Engineer: The target is an Lsr2 family DNA-binding protein from Streptomyces.

Target sequence: MTALPGLAALTSLCPPPPVAPPAPDWPLAEGALGMSLPRDYKELVAAYGPGEFCDFLTLYRPGALSEWVDLTGPMPARLRAQLDAVRSAGTGRSAGARSPGEPRCATEDLLVVGVTGNGHYLFWDTRPRNAPDRWTVAVTERLGAPWFTYSGSVTAFLVDVLGGTLHVPLFPRDLLDDGPSFTPSRLRGRVPVTAPSTWSQVSTSTIRTWARANGHDVPDRGRVPVAILEAWEAATHSDRPRGTDLR

Starting nanobody, numbered sequentially: QVQLQESGGGLVQAGGSLRLSCAASGRSFSRKAMGWFRQAPGKEREFVAAIGGSGDTTYDADSVKGRFAISRDNAKNTVYLQMNSLKPEDTAVYYCAAATFFFDGDSWEPYAYWGQGTQVTVSS

Here is the predicted structure of the unmutated complex.
Amino acid sequence: MTALPGLAALTSLCPPPPVAPPAPDWPLAEGALGMSLPRDYKELVAAYGPGEFCDFLTLYRPGALSEWVDLTGPMPARLRAQLDAVRSAGTGRSAGARSPGEPRCATEDLLVVGVTGNGHYLFWDTRPRNAPDRWTVAVTERLGAPWFTYSGSVTAFLVDVLGGTLHVPLFPRDLLDDGPSFTPSRLRGRVPVTAPSTWSQVSTSTIRTWARANGHDVPDRGRVPVAILEAWEAATHSDRPRGTDLR
Amino acid sequence: QVQLQESGGGLVQAGGSLRLSCAASGRSFSRKAMGWFRQAPGKEREFVAAIGGSGDTTYDADSVKGRFAISRDNAKNTVYLQMNSLKPEDTAVYYCAAATFFFDGDSWEPYAYWGQGTQVTVSS
């Protein structure tokens, strides 16, 4: 197996989870999309699985745990319709950009590949359709201004952002304060009918203090690993279902 | 990781106003999308409003549009829900929630972190 050079740089900056996720069914996904996808993206998705970079950026993938970040789900068409409406109201639907940095392409040529906690969307410019490895990326707020375009692949974009050599003006200034990170999506996809998991209500410093006292190796900074969160929950709240009645 | 604690619930007469607060702790608050949900007795939890991490992007459920406003103060790590023109149908436990990405729709599925809820009761 030959890893692309960008993926090696990304994994050095931001290690993927130690357990390989199930690979997407790429023929099925590409068939549903009616196009081939970039090789670097496929390797990136296979290496990292579902999750978020820096507690902020989520990449779409086929068959995502949430349909709202599923590349083959409803959001690609929904976002094109929303963006098309904004472009029609402001400057028309020409392929040329009207705002600084806006891609000079039709909305049909934009394919969502990421979303942030601030409502930015990362798109591929899918031109040329028959050479996905040449696709570039653009970022915009929800519906079309301001734009930031990047003359490289998704993997190159992530390397530059996470490595600190690229600051996207739309992104928060504190993005890398805890260093680059990747947090896998939680396996608890359903919201409880009652109170949520207790670890959603406890500071990470509290959990780190517990983890060190209990012999777990936890970093001083960055995200607390999910395995440690689950161990803390099991050790501290196994009989909690009525603790929130506030007696 | 984010811990969420709602406050500001209570009893209010129909037509009245109430402001809910949600104090968040932990890092990355300004990078997390936030939402409000509610659950009335005998009903499923329903979406109320969402706001992106910067506070510039919001999305409201149709049932509260024009009456409720979500906002946030990132310096105080707090998200708010201003509720105006309250109706008895707004009676519910209101939950603050956090997600790793902003979603401009009404599904709870994106939200990984939840508060314990605060009761709002609107009398006729």
């Amino acid at each position: 197996m030959t890893a692309l050079p960008g993926l090696a740089a990304l994994t050095s900056l931001c290690p993927p989870p130690p357990v390989a996720p199930p690979a997407p069914d790429w023929p099925l996904a590409e068939g549903a999309l009616g196009m081939s996808l970039p090789r670097d993206y496929k390797e990136l998705v296979a290496a990292y699985g579902p999750g978020e970079f820096c507690d902020f950026l989520t990449l779409y993938r086929p068959g995502a745990l949430s349909e709202w970040v599923d590349l083959t789900g409803p959001m690609p068409a929904r976002l094109r319709a929303q963006l098309d409406a904004v472009r029609s109201a402001g400057t028309g639907r020409s392929a040329g950009a009207r705002s600084p940095g806006e891609p000079r392409c039709a909305t049909e040529d934009l394919l969502v590949v990421g979303v942030t906690g601030n409502g930015h969307y990362l798109f591929w410019d899918t031109r040329p359709r028959n050479a996905p490895d040449r696709w570039t990326v653009a970022v915009t707020e929800r519906l079309g201004a301001p734009w930031f375009t990047y003359s490289g692949s998704v993997t190159a974009f992530l390397v530059d952002v996470l490595g600190g050599t690229l600051h996207v003006p739309l992104f928060p200034r504190d993005l890398l304060d805890d260093g680059p990170s990747f947090t896998p999506s939680r396996l608890r996809g359903r919201v409880p009918v009652t109170a949520p998991s207790t670890w959603s209500q406890v500071s990470t410093s509290t959990i780190r203090t517990w983890a060190r006292a209990n012999g777990h190796d936890v970093p001083d900074r960055g995200r607390v690993p999910v395995a440690i969160l689950e161990a803390w929950e099991a050790a501290t709240h196994s009989d909690r279902p009525r603790g929130t009645d506030l007696r | 990781q984010v811990q969420l604690q709602e406050s500001g619930g209570g009893l209010v007469q129909a037509g009245g106003s109430l402001r809910l607060s949600c104090a968040a702790s932990g890092r990355s608050f300004s990078r997390k999308a936030m939402g409000w949900f509610r659950q009335a007795p005998g009903k499923e939890r329903e979406f109320v409003a969402a706001i992106g991490g910067s506070g510039d992007t919001t999305y409201d459920a149709d049932s509260v549009k024009g009456r409720f406003a979500i906002s946030r103060d990132n310096a105080k790590n707090t998200v708010y829900l201003q509720m105006n023109s309250l109706k008895p149908e707004d009676t519910a436990v209101y939950y603050c929630a956090a997600a790793t990405f902003f979603f401009d729709g009404d599904s709870w599925e994106p939200y990984a972190y939840w508060g314990q809820g605060t009761q709002v009761t609107v009398s006729s």

Analyst: Every structure and effect on binding here is a model's computed best guess, not a measurement.

Engineer: The first trial makes F103Y and D104E in the binder's CDR3. What happens?

Analyst: The predicted effect is negative, so the start remains the parent, our running best. Y103 rests against target W68 as phenylalanine did. The longer E104 keeps the salt bridge to target R142 but loses both links to target R78. The binder also moves, and either edit could be responsible.

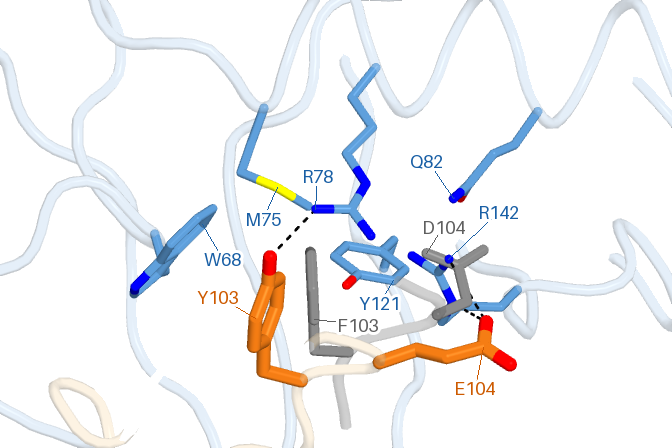
F103Y and D104E near target W68, R78 and R142, with old side chains gray, new ones orange and target residues blue. Dashes in these pictures mark polar contacts in a single prediction; only those that persist from model to model count as bonds in the text.

Engineer: What about T100H with E109V, also in CDR3?

Analyst: That is a far poorer predicted binder. H100 adds a hydrogen bond to target E52, but V109 gives up glutamate's contact with target S66, and the repositioned binder loses its links to target R78. A new hydrogen bond need not improve the whole interface.

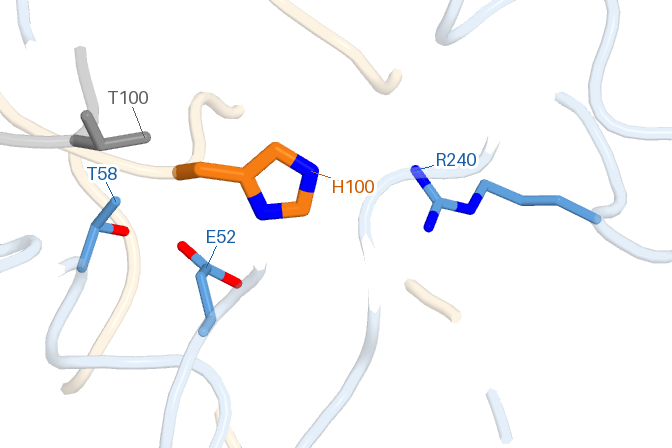
T100H beside target E52 and T58.

Engineer: And T57Y in CDR2 with S107D in CDR3?

Analyst: These are predicted to boost binding, and both carry forward. Y57 lies against target R142, as threonine did. Where serine only grazed target W68, D107 nestles against it and makes a hydrogen bond, also reaching target G222. That may outweigh the repulsion from nearby target E67, though the edits' shares are unknown.

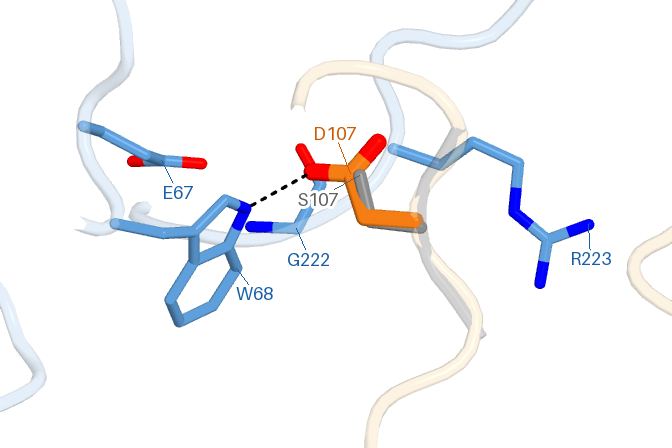
S107D near target E67, W68 and G222, with the old binder overlaid on the new pose.

Engineer: How do K32Y in CDR1 and G53S in CDR2 fare?

Analyst: The design is more likely to bind, by the model, and becomes the parent. S53 keeps glycine's backbone hydrogen bonds to target G117 and N118 while fitting more closely against both. Binder S54 and F102 also gain contacts with that asparagine. Y32, like the lysine, only skims the target, so a snugger fit at this loop is a plausible explanation.

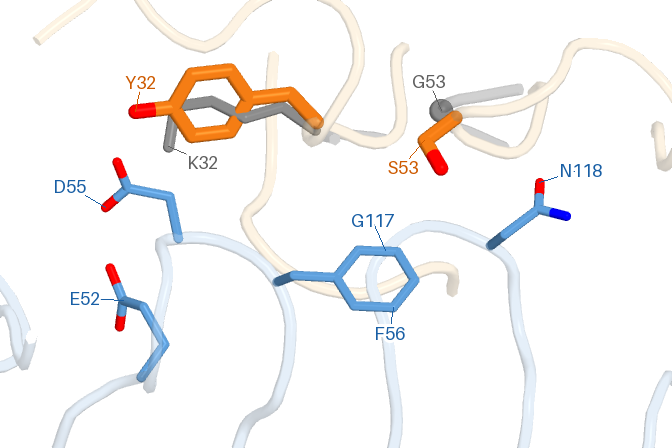
K32Y and G53S near target D55, G117 and N118.

Engineer: What comes of S54N and Y57G in CDR2?

Analyst: Predicted binding is about unchanged, so the parent stays. N54 preserves the hydrogen bonds to target N118 and adds contact there. G57 abandons the ring's contacts with target N118, E141 and R142. Gains elsewhere, including binder F101 meeting target T58, may compensate.

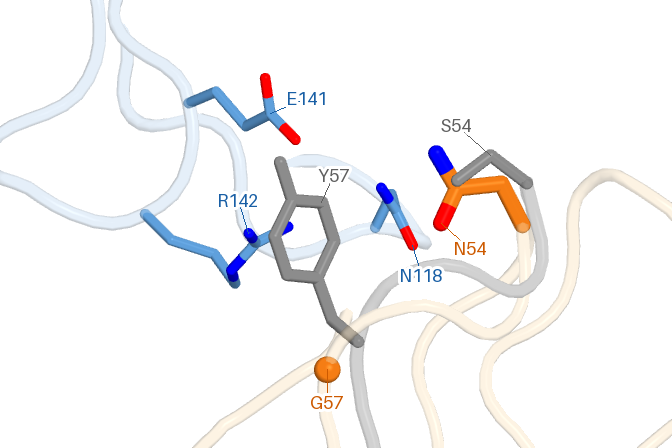
S54N and Y57G beside target N118, E141 and R142.

Engineer: Suppose the edits are S53Q and D107N?

Analyst: They are predicted to diminish binding sharply. Q53 reaches target D55 and F56, while binder S28 and R31 lose their respective contacts with those residues. N107 replaces the repulsion from target E67 with a hydrogen bond, which looks helpful. I suspect the larger glutamine crowds out CDR1.

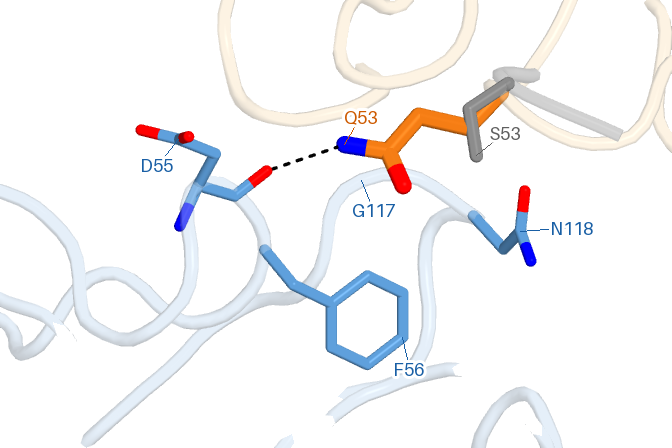
S53Q among target D55, F56, G117 and N118, with the old binder overlaid on the new pose.

Engineer: How about T100R with F102N?

Analyst: The predicted effect is strongly negative, and the model cannot place the binder reliably. In the parent, T100 touches target E52, and F102 lies against target N118 and G119. Arginine might be too large despite its complementary charge, or the ring might be missed, but there are no trustworthy new contacts to tell us.

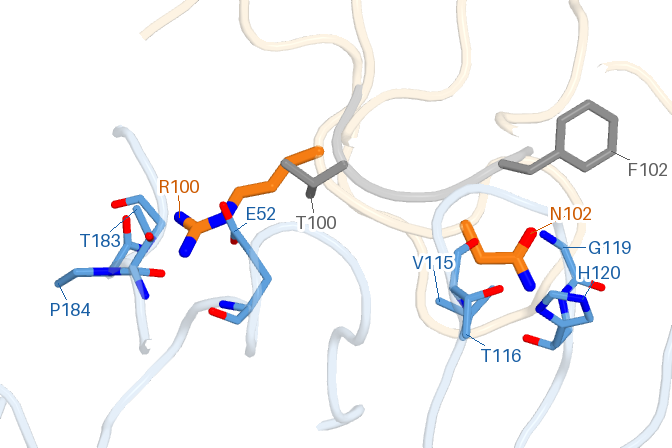
T100R and F102N near target E52, T116 and G119, with the variant overlaid on the parent's pose.

Engineer: And F102Q with Y113I, both in CDR3?

Analyst: By the model, that design is much less likely to bind. Q102 keeps the backbone bond to target T116 and the contacts with target N118 and G119, even adding a hydrogen bond. I113 loses tyrosine's hydrogen bond and contact with target R186, and binder D104 lets go of target R78. Losing either aromatic ring could matter.

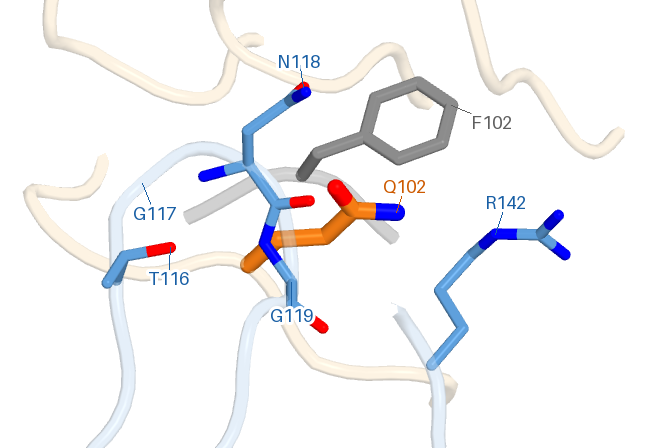
F102Q beside target T116, N118 and G119.

Engineer: What do S53L and D107E do?

Analyst: They make a much poorer predicted binder. L53 reaches target F56 but loses the backbone bond to target G117. E107 trades its hydrogen bond with target W68 for a salt bridge to target R78. As with glutamine at 53, binder S28 comes away from target D55, suggesting that bulk there disturbs CDR1.

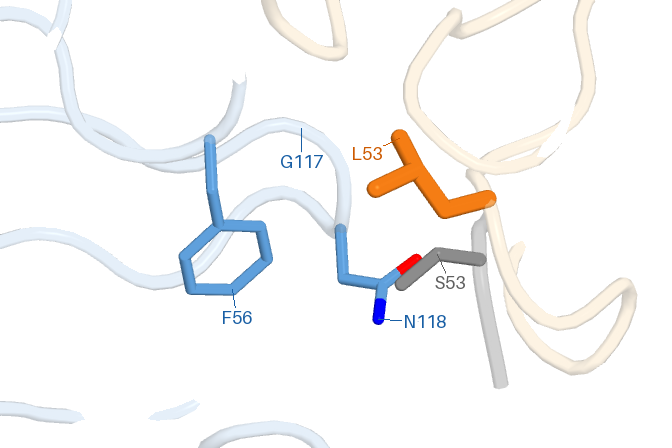
S53L near target F56, G117 and N118.

Engineer: What about R31F in CDR1 with D106S in CDR3?

Analyst: Predicted binding falls steeply, and no dependable arrangement emerges. The parent's R31 hydrogen-bonds to the backbone of target C54, D174 and L175 and forms a salt bridge with that aspartate. Phenylalanine's side chain can do neither. Binder D106 has no lasting target contact, so losing the arginine is the likelier cause.

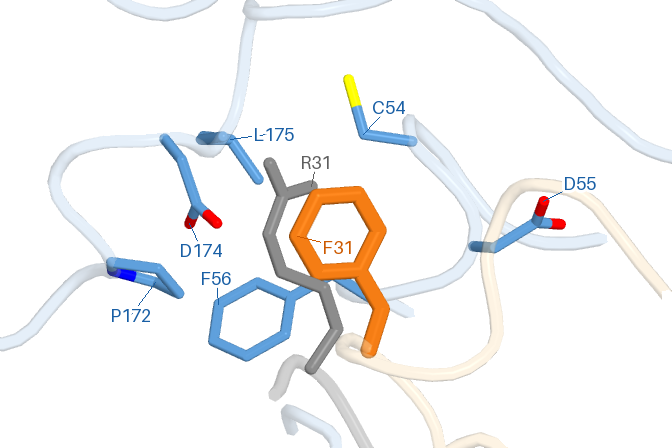
R31F near target C54, F56, D174 and L175.

Engineer: And Y57D with D104Y?

Analyst: The predicted effect is roughly neutral, leaving the parent in place. D57 exchanges tyrosine's broader contacts for a salt bridge to target R142. Y104 loses the links to target R78 and only brushes the surface. CDR1 gains contacts with target D174 and D178, so gains and losses may cancel.

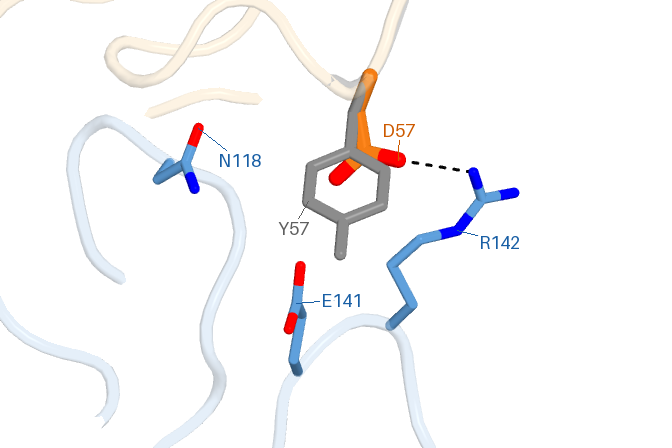
Y57D near target N118, E141 and R142, with the old binder overlaid on the new pose.

Engineer: How does T100N fare alongside D107N?

Analyst: The pair is predicted to diminish binding. N100 still touches target E52 and gains a backbone bond to target G117. N107 stays against target W68 but loses its hydrogen bond, and contacts with target R78 and S66 disappear as the binder moves. Removing the repulsion from target E67 again brings no net benefit.

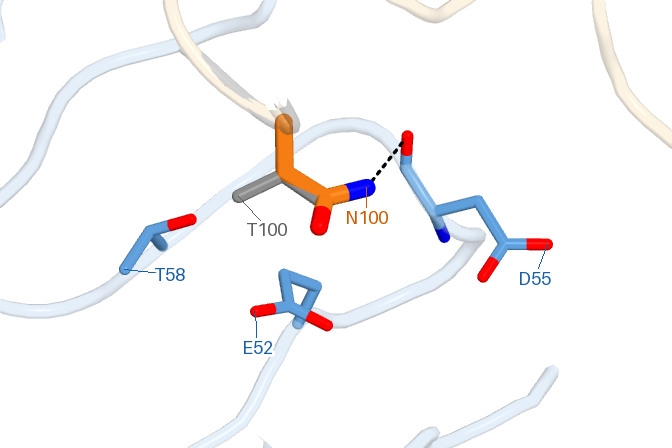
T100N beside target E52, D55 and T58, with the old binder overlaid on the new pose.

Engineer: What about T100S with F101I in CDR3?

Analyst: The predicted effect is positive, and this becomes the parent. Where threonine simply touched target E52, S100 hydrogen-bonds to it and to the backbone of target D55 and G117. I101 keeps phenylalanine's contacts with target V69 and V115, exchanging target W68 for T58. Binder R31 gains a salt bridge to target D178. The smaller pair may seat the loop better, though neither edit is tested alone.

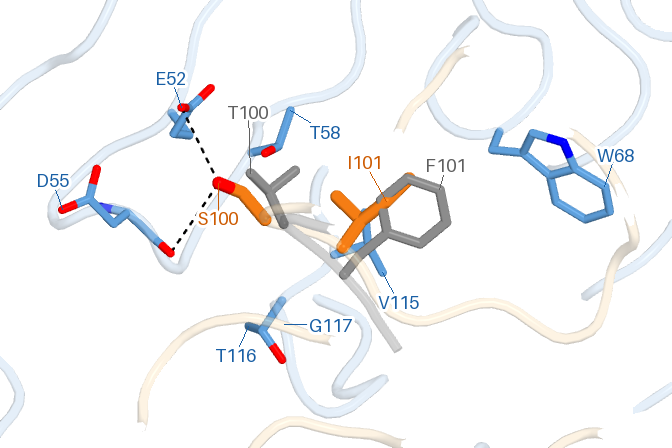
T100S and F101I among target E52, D55, T58, V115 and G117.

Engineer: And G52L in CDR2 with E109N in CDR3?

Analyst: That is far less likely to bind, by the model. L52 presses against target N118, which glycine hardly reached, while binder Y57 and F102 lose contact with it. F102 also loses its backbone bond to target T116, and N109 gives up target L65 and S66. Leucine may wedge the loops apart, though losing the glutamate could contribute.

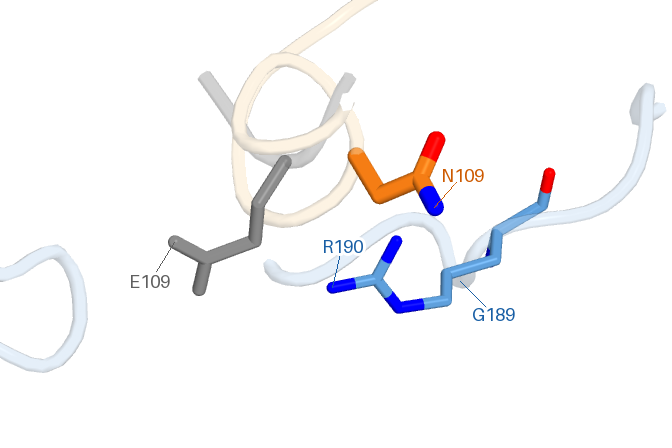
E109N with target G189 and R190, the old binder overlaid on the new pose.

Engineer: What happens with R31W and G52T?

Analyst: The predicted effect is strongly negative, with no reliable placement of the binder. Tryptophan cannot reproduce arginine's salt bridge to target D178, and threonine adds bulk close to target G117 and N118. Both ideas fit the earlier trials at these positions, but the causes cannot be separated.

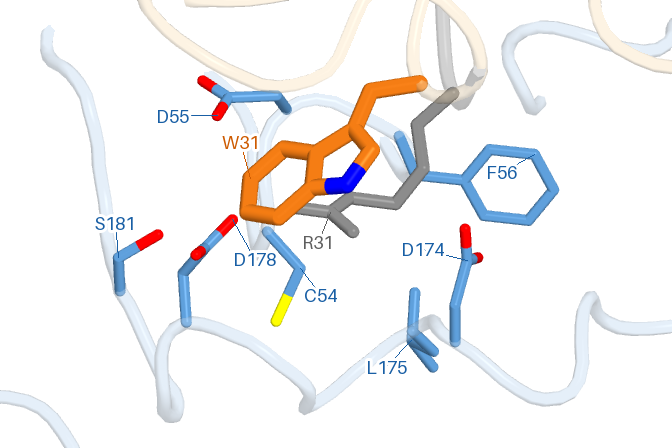
R31W near target C54, D174 and D178, with the variant overlaid on the parent's pose.

Engineer: And restoring two starting residues, with S53G and Y57T?

Analyst: This is predicted to diminish binding greatly. G53 keeps the backbone bonds to target G117 and N118, but T57 holds none of tyrosine's contacts. Binder S54 loses a hydrogen bond to target N118, and binder S28 leaves target D55. Other designs tolerate losing Y57, so the serine or the combination may matter.

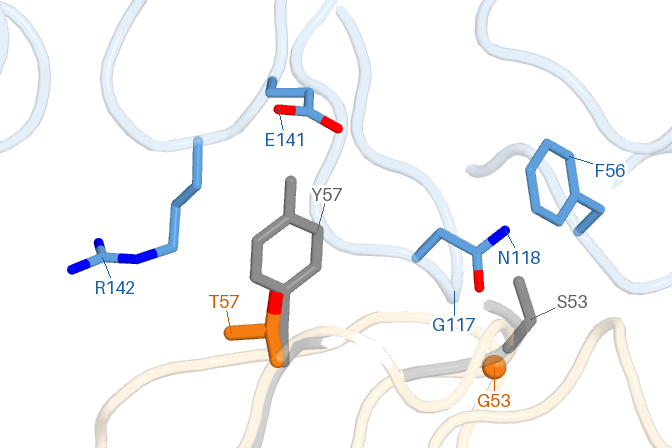
S53G and Y57T near target G117, N118, E141 and R142.

Engineer: Which design is best overall?

Analyst: The one carrying K32Y, G53S, T57Y, T100S, F101I and S107D. It is a far better predicted binder than the start, with a confidently modelled interface.

Final sequence: QVQLQESGGGLVQAGGSLRLSCAASGRSFSRYAMGWFRQAPGKEREFVAAIGSSGDYTYDADSVKGRFAISRDNAKNTVYLQMNSLKPEDTAVYYCAAASIFFDGDDWEPYAYWGQGTQVTVSS

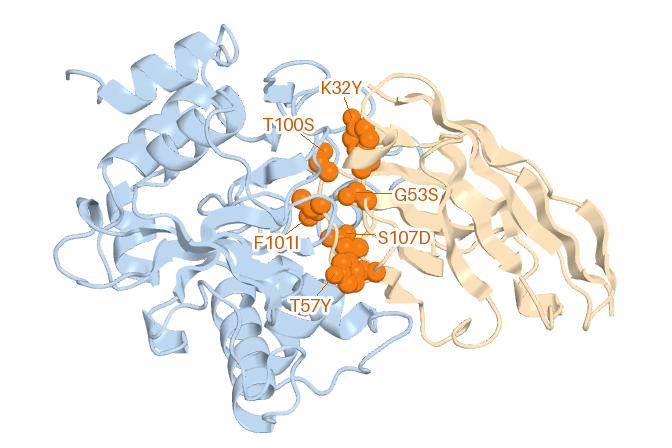
The final complex, with the target pale blue, the binder pale orange and side chains that differ from the start as orange spheres.

Engineer: What does this target want from a binder?

Analyst: Since the edits come in pairs, each position's preference is an inference. The predictions favor arginine at binder position 31, facing the acidic patch around target D174 and D178, with binder S28 and Y32 hydrogen-bonding to target D55. Around target G117 and N118 they favor small residues that leave room for backbone bonds: glycine at binder position 52 and serine at 53 and 100.

In CDR3, they favor hydrophobic I101 against target V69 and V115, aromatic F102 beside target G119, F103 and D107 against target W68, and E109 by target L65 and S66. Binder positions 54, 57 and 104 appear more forgiving. The predictions argue against aromatics at 31, bulk at 52, 53 or 100, and giving up established contacts for a single new hydrogen bond or salt bridge.